Biochemist: The site on this target, a DUF2971 domain-containing protein, mixes aspartates, which like water or a countercharge, with greasy side chains, which like burial. How does a minibinder satisfy both?

The target sequence is: MWKIYRENSHDLGFVLANLFSQSIDIREFNLWIDRVILQMPIDETPHYVFDLIDFNQGLCHIYKIIGFAPNSDLSEAEKNALTGIAFARNINLYEPDMTKAEALKALEENPHILDRYRLFFPFIEIDQTNVF

The starting binder, 90 residues long, is: MSKLEEAKENARKMYRKALPRMERLGFSEEVKELIKEMFELVLNAGSEEDLEKLMERALSATSDPKIKKSIKIIYHIALFHLKRIKKELQ

Co-folded model of the target and the binder:
């Protein structure tokens, strides 16, 4: 069961943290929304999930659709590890706030973030030679 | 607008949102017609069994796994709205 509710939003918060860290793009976010729809019982799926299908607006609009601010419960070091995943994917980051070396170090120090990333986004391949 | 009319309009909105996805993925005319029949069934508060049969027919009409996945997603949306329309009829 995905934690995607106002009172328990840690999974949605993680996905949004990935989106804002650029470790996933909007197309990959939409693939995760598709997984939520297919995996969750229809009676347990919040209405906002259906409104996020094929979301293609600017990211500043996503909270209006969700109707609340999800909580990722990620530390700053864990968020830096997400930037490390973006670098490991060879993403050309927009306005990065750290070097590739710093971000990959954060990822190496927080391997549970990569494990969780792979669990959430099994449709994404990461070249093993790019992660420690 | 009544709650029933709102539920029906929400279902129509979801069908209209599915149209660009069907065009982008290259749904055949046969599959598109089955999806249209799904939403007609939804608006008429038809049986969930008949909706599932329409999904199975649509899945049988294509071999493309991306299209099959999208058919299942559209079926889940249709089922959600069918349950809501039926609830408003009680």
């Amino acid at each position: 069961m995905w934690k995607i509710y106002r009172e328990n939003s840690h999974d949605l918060g993680f996905v949004l943290a990935n989106l804002f860290s650029q470790s996933i793009d909007i197309r990959e976010f939409n693939l995760w929304i598709d997984r939520v729809i297919l995996q969750m019982p229809i009676d347990e799926t919040p209405h906002y999930v259906f409104d996020l299908i094929d979301f293609n607006q600017g990211l500043c609009h996503i909270y209006k659709i969700i109707g609340f601010a999800p909580n990722s419960d990620l530390s700053e070091a864990e968020k830096n590890a997400l930037t490390g995943i973006a670098f490991a994917r060879n993403i050309n980051l927009y306005e990065p706030d750290m070097t590739k070396a710093e971000a990959l170090k954060a990822l190496e120090e927080n391997p549970h973030i990569l494990d969780r990333y792979r669990l959430f986004f099994p449709f994404i391949e990461i070249d093993q030679t790019n992660v420690f | 607008m009544s709650k029933l009319e709102e539920a029906k309009e929400n279902a129509r909105k979801m069908y209209r949102k599915a149209l660009p996805r069907m065009e982008r993925l290259g749904f055949s005319e046969e599959v598109k017609e089955l999806i249209k029949e799904m939403f007609e069934l939804v608006l008429n508060a038809g049986s969930e069994e008949d909706l599932e049969k329409l999904m199975e027919r649509a899945l049988s009409a294509t071999s493309d796994p991306k299209i099959k996945k999208s058919i299942k997603i559209i079926y889940h949306i249709a089922l959600f709205h069918l349950k809501r329309i039926k609830k408003e009829l009680q």

Structural biologist: All the structures and binding outcomes here are computed predictions, not measurements. At the start, binder helix 1 offers arginines to target Asp34 and Asp54, while helix 4 lies against target Ile37, Leu38, Ile42, His47, Phe50 and Ile53. Each trial makes one change to the template, meaning the best binder so far.

Biochemist: Suppose someone changes arginine 24 to glutamine. Would that be an upgrade for binding?

Structural biologist: No, a predicted downgrade. Arg24, on binder helix 1, forms a salt bridge with target Asp54, and the variant cannot be placed reliably on the target. Losing a positive charge near that carboxylate may contribute.

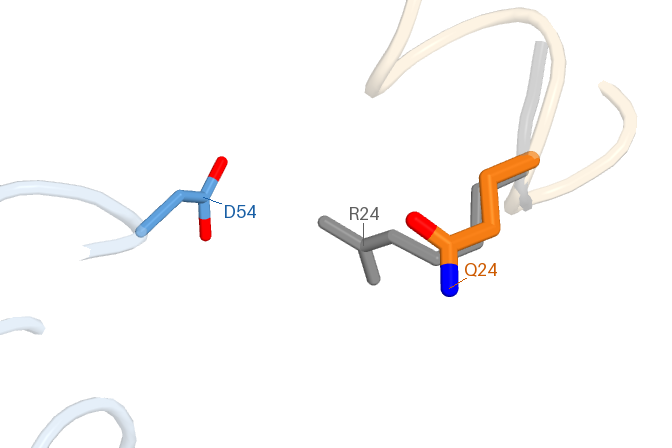
Arginine 24 to glutamine near target Asp54, overlaid on the template's pose, with the old side chain gray, the new one orange and the target blue. These views use one predicted model apiece and draw its polar contacts as dashes; the description keeps to bonds found in a majority of the models.

Biochemist: With arginine 21 to glycine, would this become a poorer binder?

Structural biologist: Yes, a poorer one in the model. From helix 1, Arg21 pairs with both target Asp34 and Asp54. Glycine has no side chain to do that and tends to loosen helices; either could explain why its binding position is uncertain.

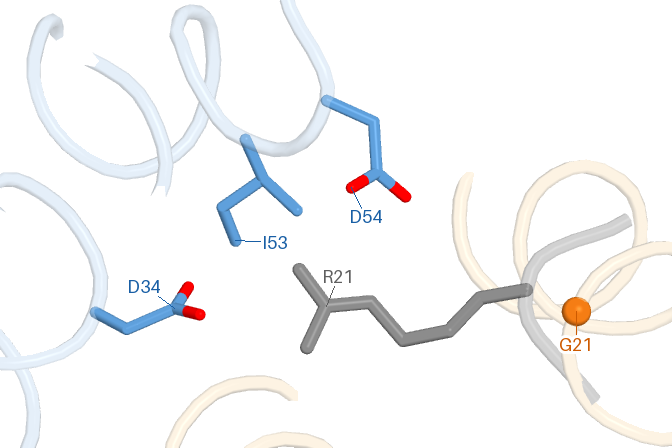
Arginine 21 to glycine, with target Asp34, Ile53 and Asp54.

Biochemist: Is complex formation favoured or disfavoured by histidine 76 to tryptophan?

Structural biologist: Disfavoured, by prediction. His76 on helix 4 hydrogen-bonds to the backbone of target Ile37 and rests against Ile37 and Leu38. No dependable arrangement emerges with tryptophan, whose double ring may be too bulky here.

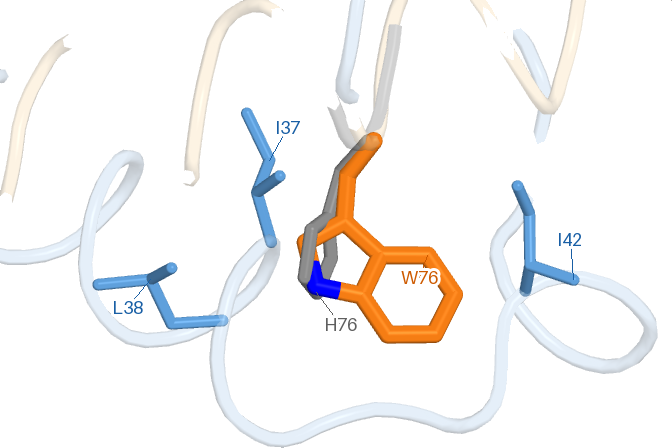
Histidine 76 to tryptophan, with target Ile37, Leu38 and Ile42.

Biochemist: Is binding preserved, improved or reduced following methionine 14 to arginine?

Structural biologist: Predicted binding is preserved, and the template stays. This helix 1 methionine grazes target Phe50 and Asp51; arginine grazes Phe50 and Ile53 without forming a salt bridge. Elsewhere, binder Leu79 gains contact with target Ile42, and binder Arg24 loses its bridge to Asp54.

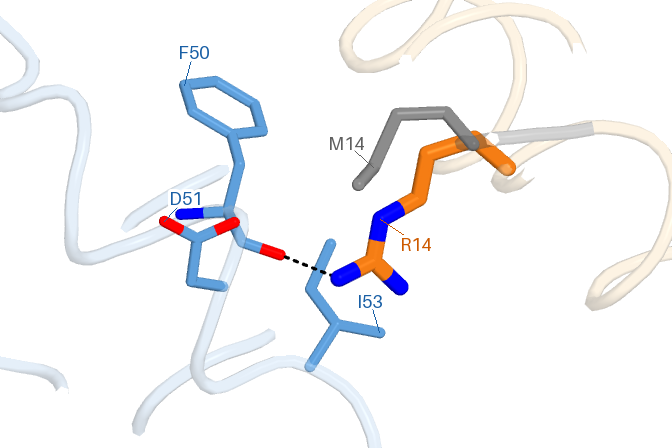
Methionine 14 to arginine, with target Phe50, Asp51 and Ile53.

Biochemist: Would isoleucine 73 to methionine be an upgrade?

Structural biologist: No, a large computed downgrade. Ile73 on helix 4 nestles against target Asp34, Ile37 and Leu38, whereas methionine leaves the complex poorly defined. A longer, more flexible chain probably fits that patch badly despite being hydrophobic.

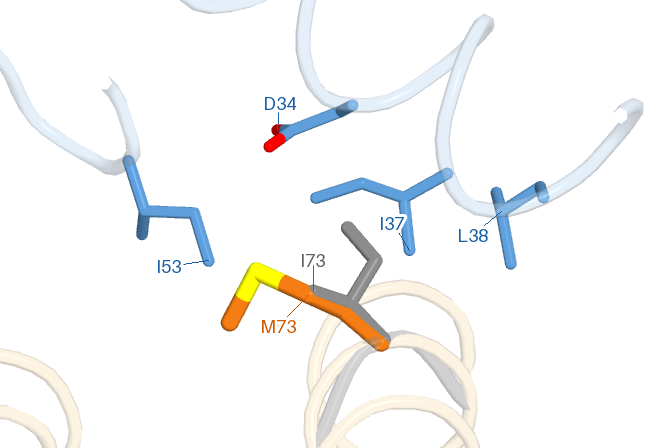
Isoleucine 73 to methionine, overlaid on the template's pose, with target Asp34, Ile37, Leu38 and Ile53.

Biochemist: Suppose we change histidine 76 to glutamine. Is the binder poorer?

Structural biologist: No, it is predicted to be better, and becomes the template. Glutamine still touches target Ile37 but gives up the backbone hydrogen bond and the Leu38 contact. Binder Leu79 gains target Ile42 and binder Arg24 loses its bridge, but both shifts also accompany the neutral change at position 14, so the contacts leave this gain unexplained.

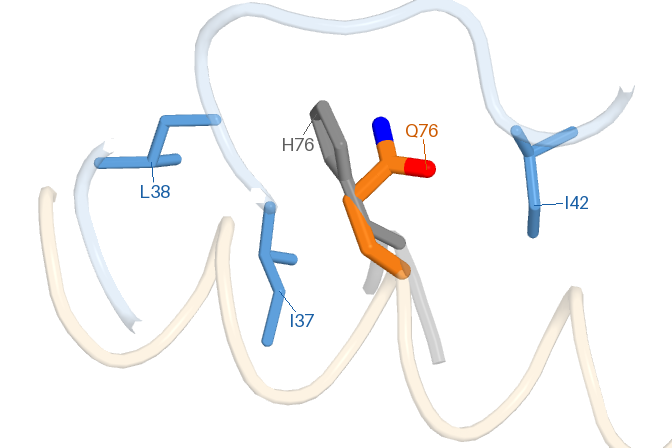
Histidine 76 to glutamine, with target Ile37, Leu38 and Ile42.

Biochemist: Does arginine 21 to serine favour or disfavour the complex?

Structural biologist: It strongly disfavours it in the prediction, which finds no convincing placement. Serine is short and neutral, so it presumably cannot replace the salt bridges to target Asp34 and Asp54.

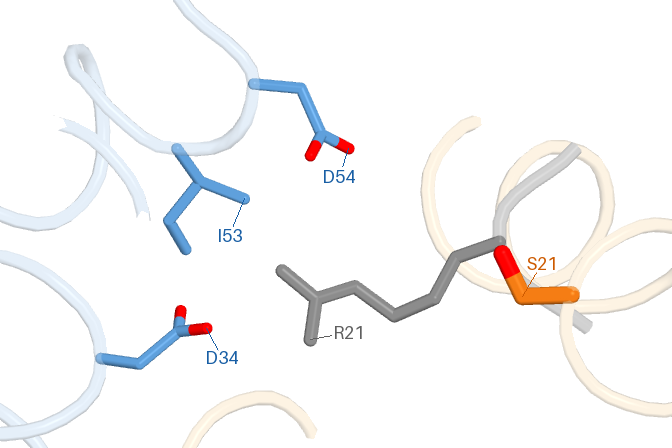
Arginine 21 to serine, with target Asp34, Ile53 and Asp54.

Biochemist: After isoleucine 73 to valine, is binding preserved, improved or reduced?

Structural biologist: Modelled binding is greatly improved, and Val73 joins the template. Both side chains contact target Asp34 and Leu38 in this comparison. Valine keeps the branched shape with one carbon fewer, which may let helix 4 settle more comfortably, though the contacts alone don't show that.

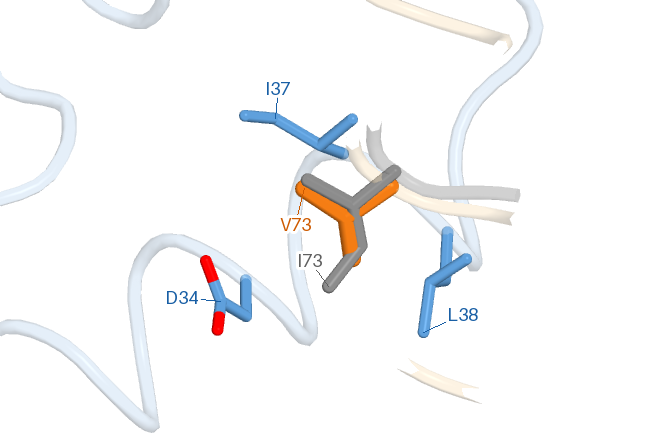
Isoleucine 73 to valine, with target Asp34, Ile37 and Leu38.

Biochemist: Suppose someone changes lysine 17 to asparagine. An upgrade?

Structural biologist: No, a steep predicted downgrade. Lys17 on helix 1 hydrogen-bonds to the backbone of target Ile53 and leans on Asp54. With asparagine the binder's position becomes unclear, perhaps because the shorter, uncharged side chain cannot hold that target loop.

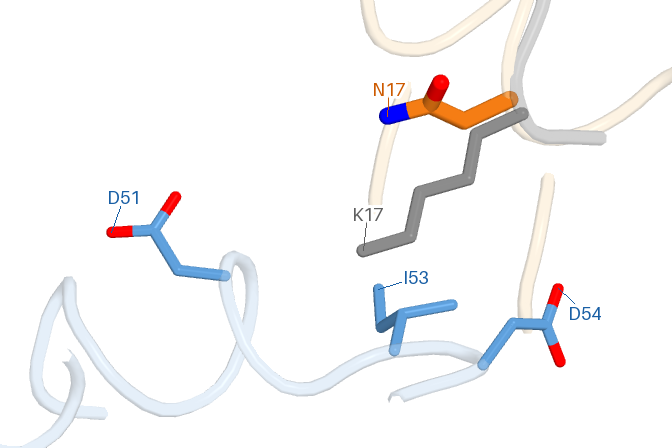
Lysine 17 to asparagine, with target Asp51, Ile53 and Asp54.

Biochemist: Would alanine 18 to valine make a poorer binder?

Structural biologist: No, a better one as computed, so it is carried forward. Neither residue at this helix 1 position keeps steady contact with the target, but binder Met14 now rests on target Ile53. The benefit may be indirect, through how the helix sits.

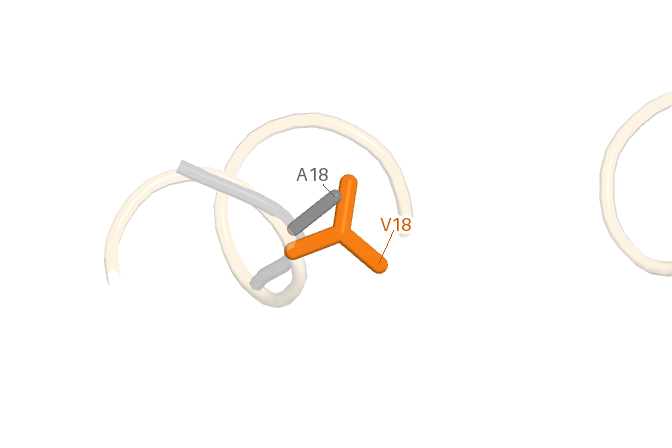
Alanine 18 to valine, with no target residue close enough to draw.

Biochemist: Is complex formation favoured or disfavoured by valine 73 to leucine?

Structural biologist: Disfavoured, the model says. Leucine meets the same target residues, Asp34, Ile37 and Leu38, so shape is the likely difference. Isoleucine, methionine and leucine are all larger than valine, suggesting that room is limited.

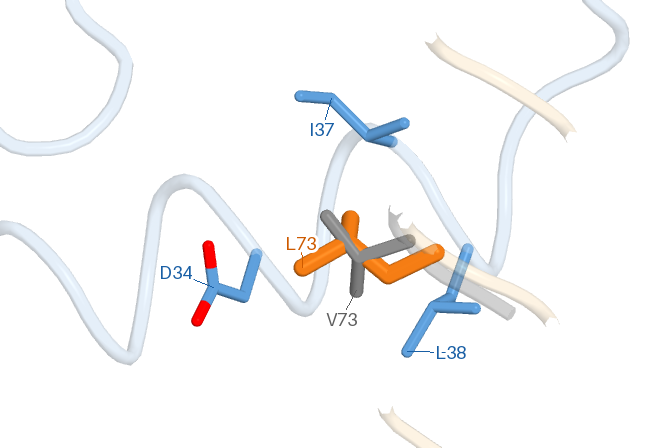
Valine 73 to leucine, with target Asp34, Ile37 and Leu38.

Biochemist: Is binding preserved, improved or reduced by arginine 21 to lysine?

Structural biologist: Predicted binding is sharply reduced. Lysine keeps the salt bridge to target Asp34 but loses the one to Asp54. Charge alone seems insufficient: arginine's longer reach and broad guanidinium group can engage two carboxylates together.

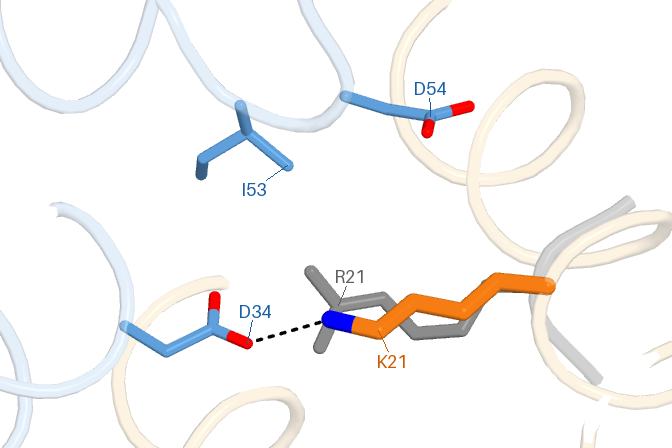
Arginine 21 to lysine, with target Asp34, Ile53 and Asp54.

Biochemist: Would changing lysine 72 to leucine be an upgrade?

Structural biologist: No, more of a wash in the prediction, so lysine stays. Either side chain only brushes target Leu38 from helix 4, probably too lightly for added hydrophobicity to matter.

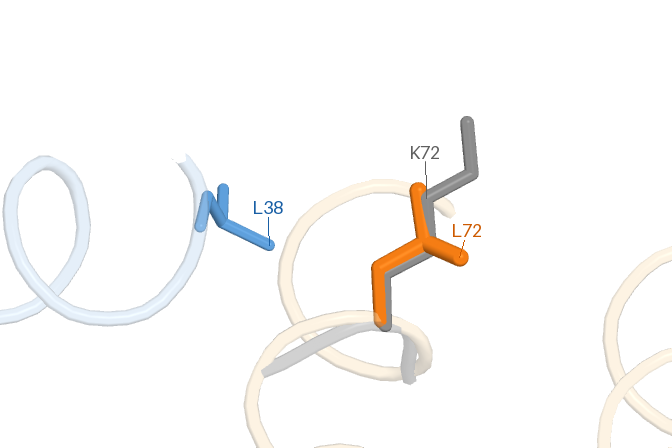
Lysine 72 to leucine, with target Leu38.

Biochemist: Suppose the change is arginine 24 to isoleucine. A poorer binder?

Structural biologist: No, it is expected to be about as good, and the template is unchanged. Arg24 now only skims target Asp54, and isoleucine makes no lasting contact. There is apparently less to lose here than in the starting design, where glutamine does harm.

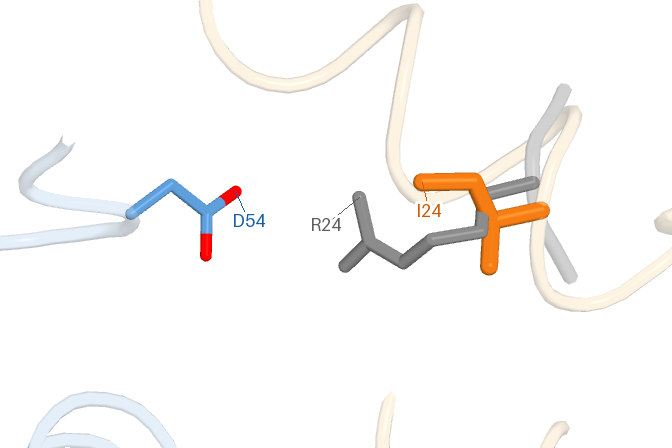
Arginine 24 to isoleucine, with target Asp54.

Biochemist: Does lysine 17 to arginine favour or disfavour the complex?

Structural biologist: Neither; computed formation is essentially unaffected, and lysine remains. Both long, positive side chains hydrogen-bond to the backbone of target Asp51 and Ile53. Arginine also lies against Asp54, without evident benefit.

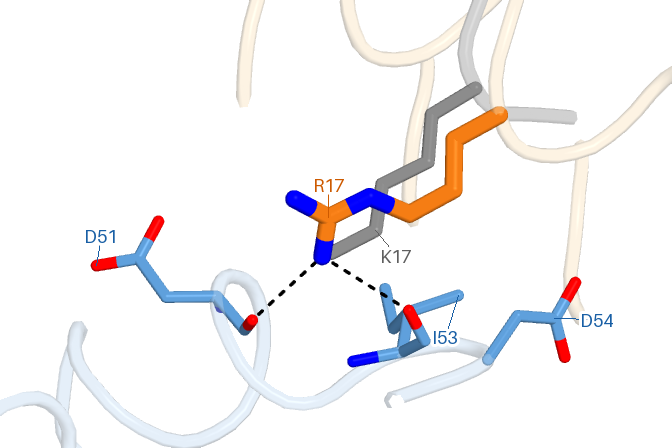
Lysine 17 to arginine, with target Asp51, Ile53 and Asp54.

Biochemist: Following isoleucine 77 to alanine, is binding preserved, improved or reduced?

Structural biologist: Improved in the model, and Ala77 enters the template. The isoleucine on helix 4 presses on target Ile53, while alanine scarcely reaches Phe50 and Ile53. Binder Arg21 gains packing against target Asp54, so removing bulk may let that loop fit more closely.

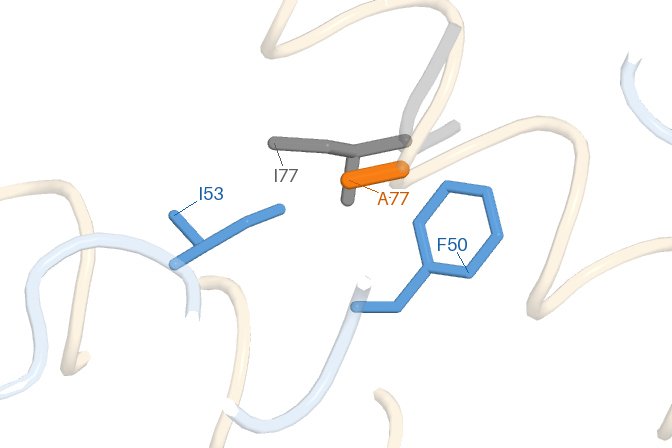
Isoleucine 77 to alanine, with target Phe50 and Ile53.

Biochemist: Would lysine 17 to histidine be an upgrade?

Structural biologist: No, a predicted wash, and it isn't kept. Lysine hydrogen-bonds to the backbone of target Asp51 and Ile53 and touches Ile53; histidine bonds to the backbone of Ile53 and Asp54 and touches Asp54. Holding the loop seems to matter more than the exact bonds.

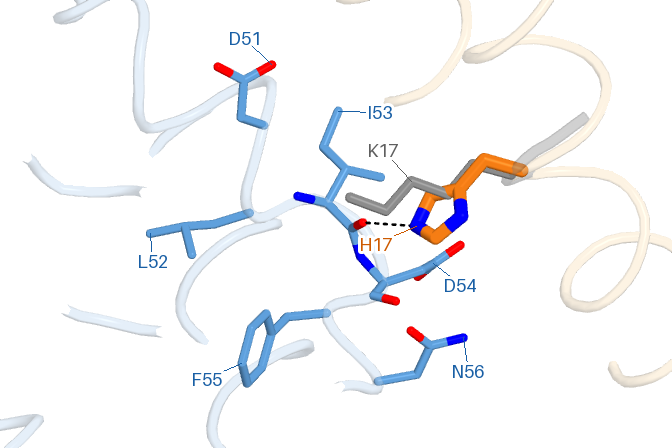
Lysine 17 to histidine, with the target stretch from Asp51 to Asn56.

Biochemist: With phenylalanine 80 to histidine, would the binder be poorer?

Structural biologist: No, about as good by prediction, so phenylalanine stays. Both rings sit against target His47 and Phe50 from helix 4, suggesting that a flat ring serves even when it is more polar.

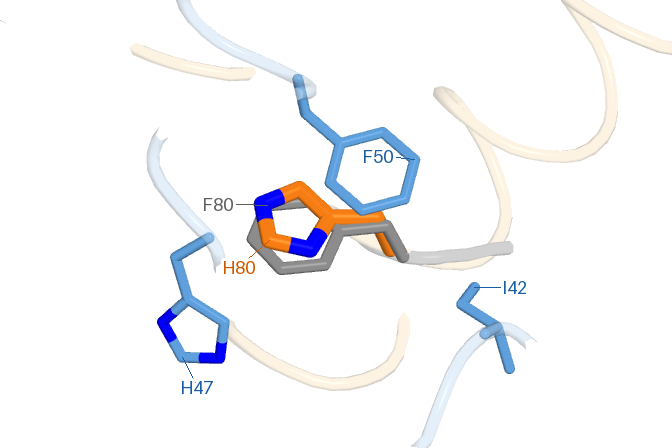
Phenylalanine 80 to histidine, with target Ile42, His47 and Phe50.

Biochemist: Which design comes out best overall?

Structural biologist: The one combining alanine 18 to valine, isoleucine 73 to valine, histidine 76 to glutamine and isoleucine 77 to alanine. It is predicted to bind far better than the start, with a confidently modelled interface.

Its sequence is: MSKLEEAKENARKMYRKVLPRMERLGFSEEVKELIKEMFELVLNAGSEEDLEKLMERALSATSDPKIKKSIKVIYQAALFHLKRIKKELQ

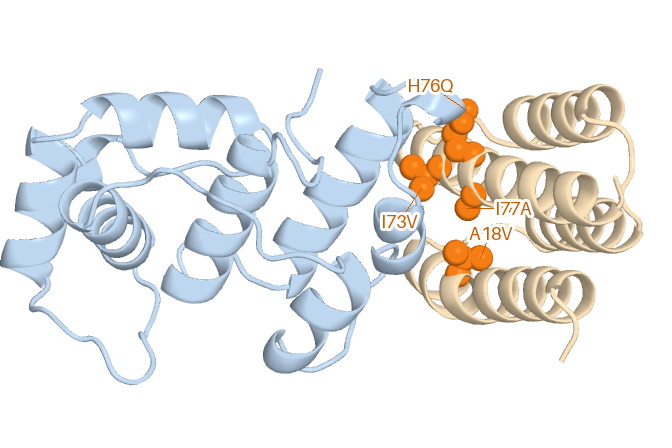
The whole final complex, with the target pale blue, the binder pale orange and the side chains that differ from the start as orange spheres.

Biochemist: So what does this target want from a binder?

Structural biologist: On binder helix 1, the predictions favour arginine at 21, spanning target Asp34 and Asp54, and a hydrogen-bonding side chain at 17 that reaches the target backbone around Ile53; lysine, arginine and histidine all serve. They also favour valine at 18, which may help binder Met14 meet target Ile53.

On helix 4, they favour modest size: valine at 73 against target Asp34, Ile37 and Leu38, glutamine at 76 against Ile37, and alanine at 77. Binder Leu79 covers target Ile42, and a ring at 80 meets target His47 and Phe50.

They argue against glycine, serine or even lysine at binder position 21, asparagine at 17, and extra bulk at 73, 76 or 77, however greasy the facing surface looks.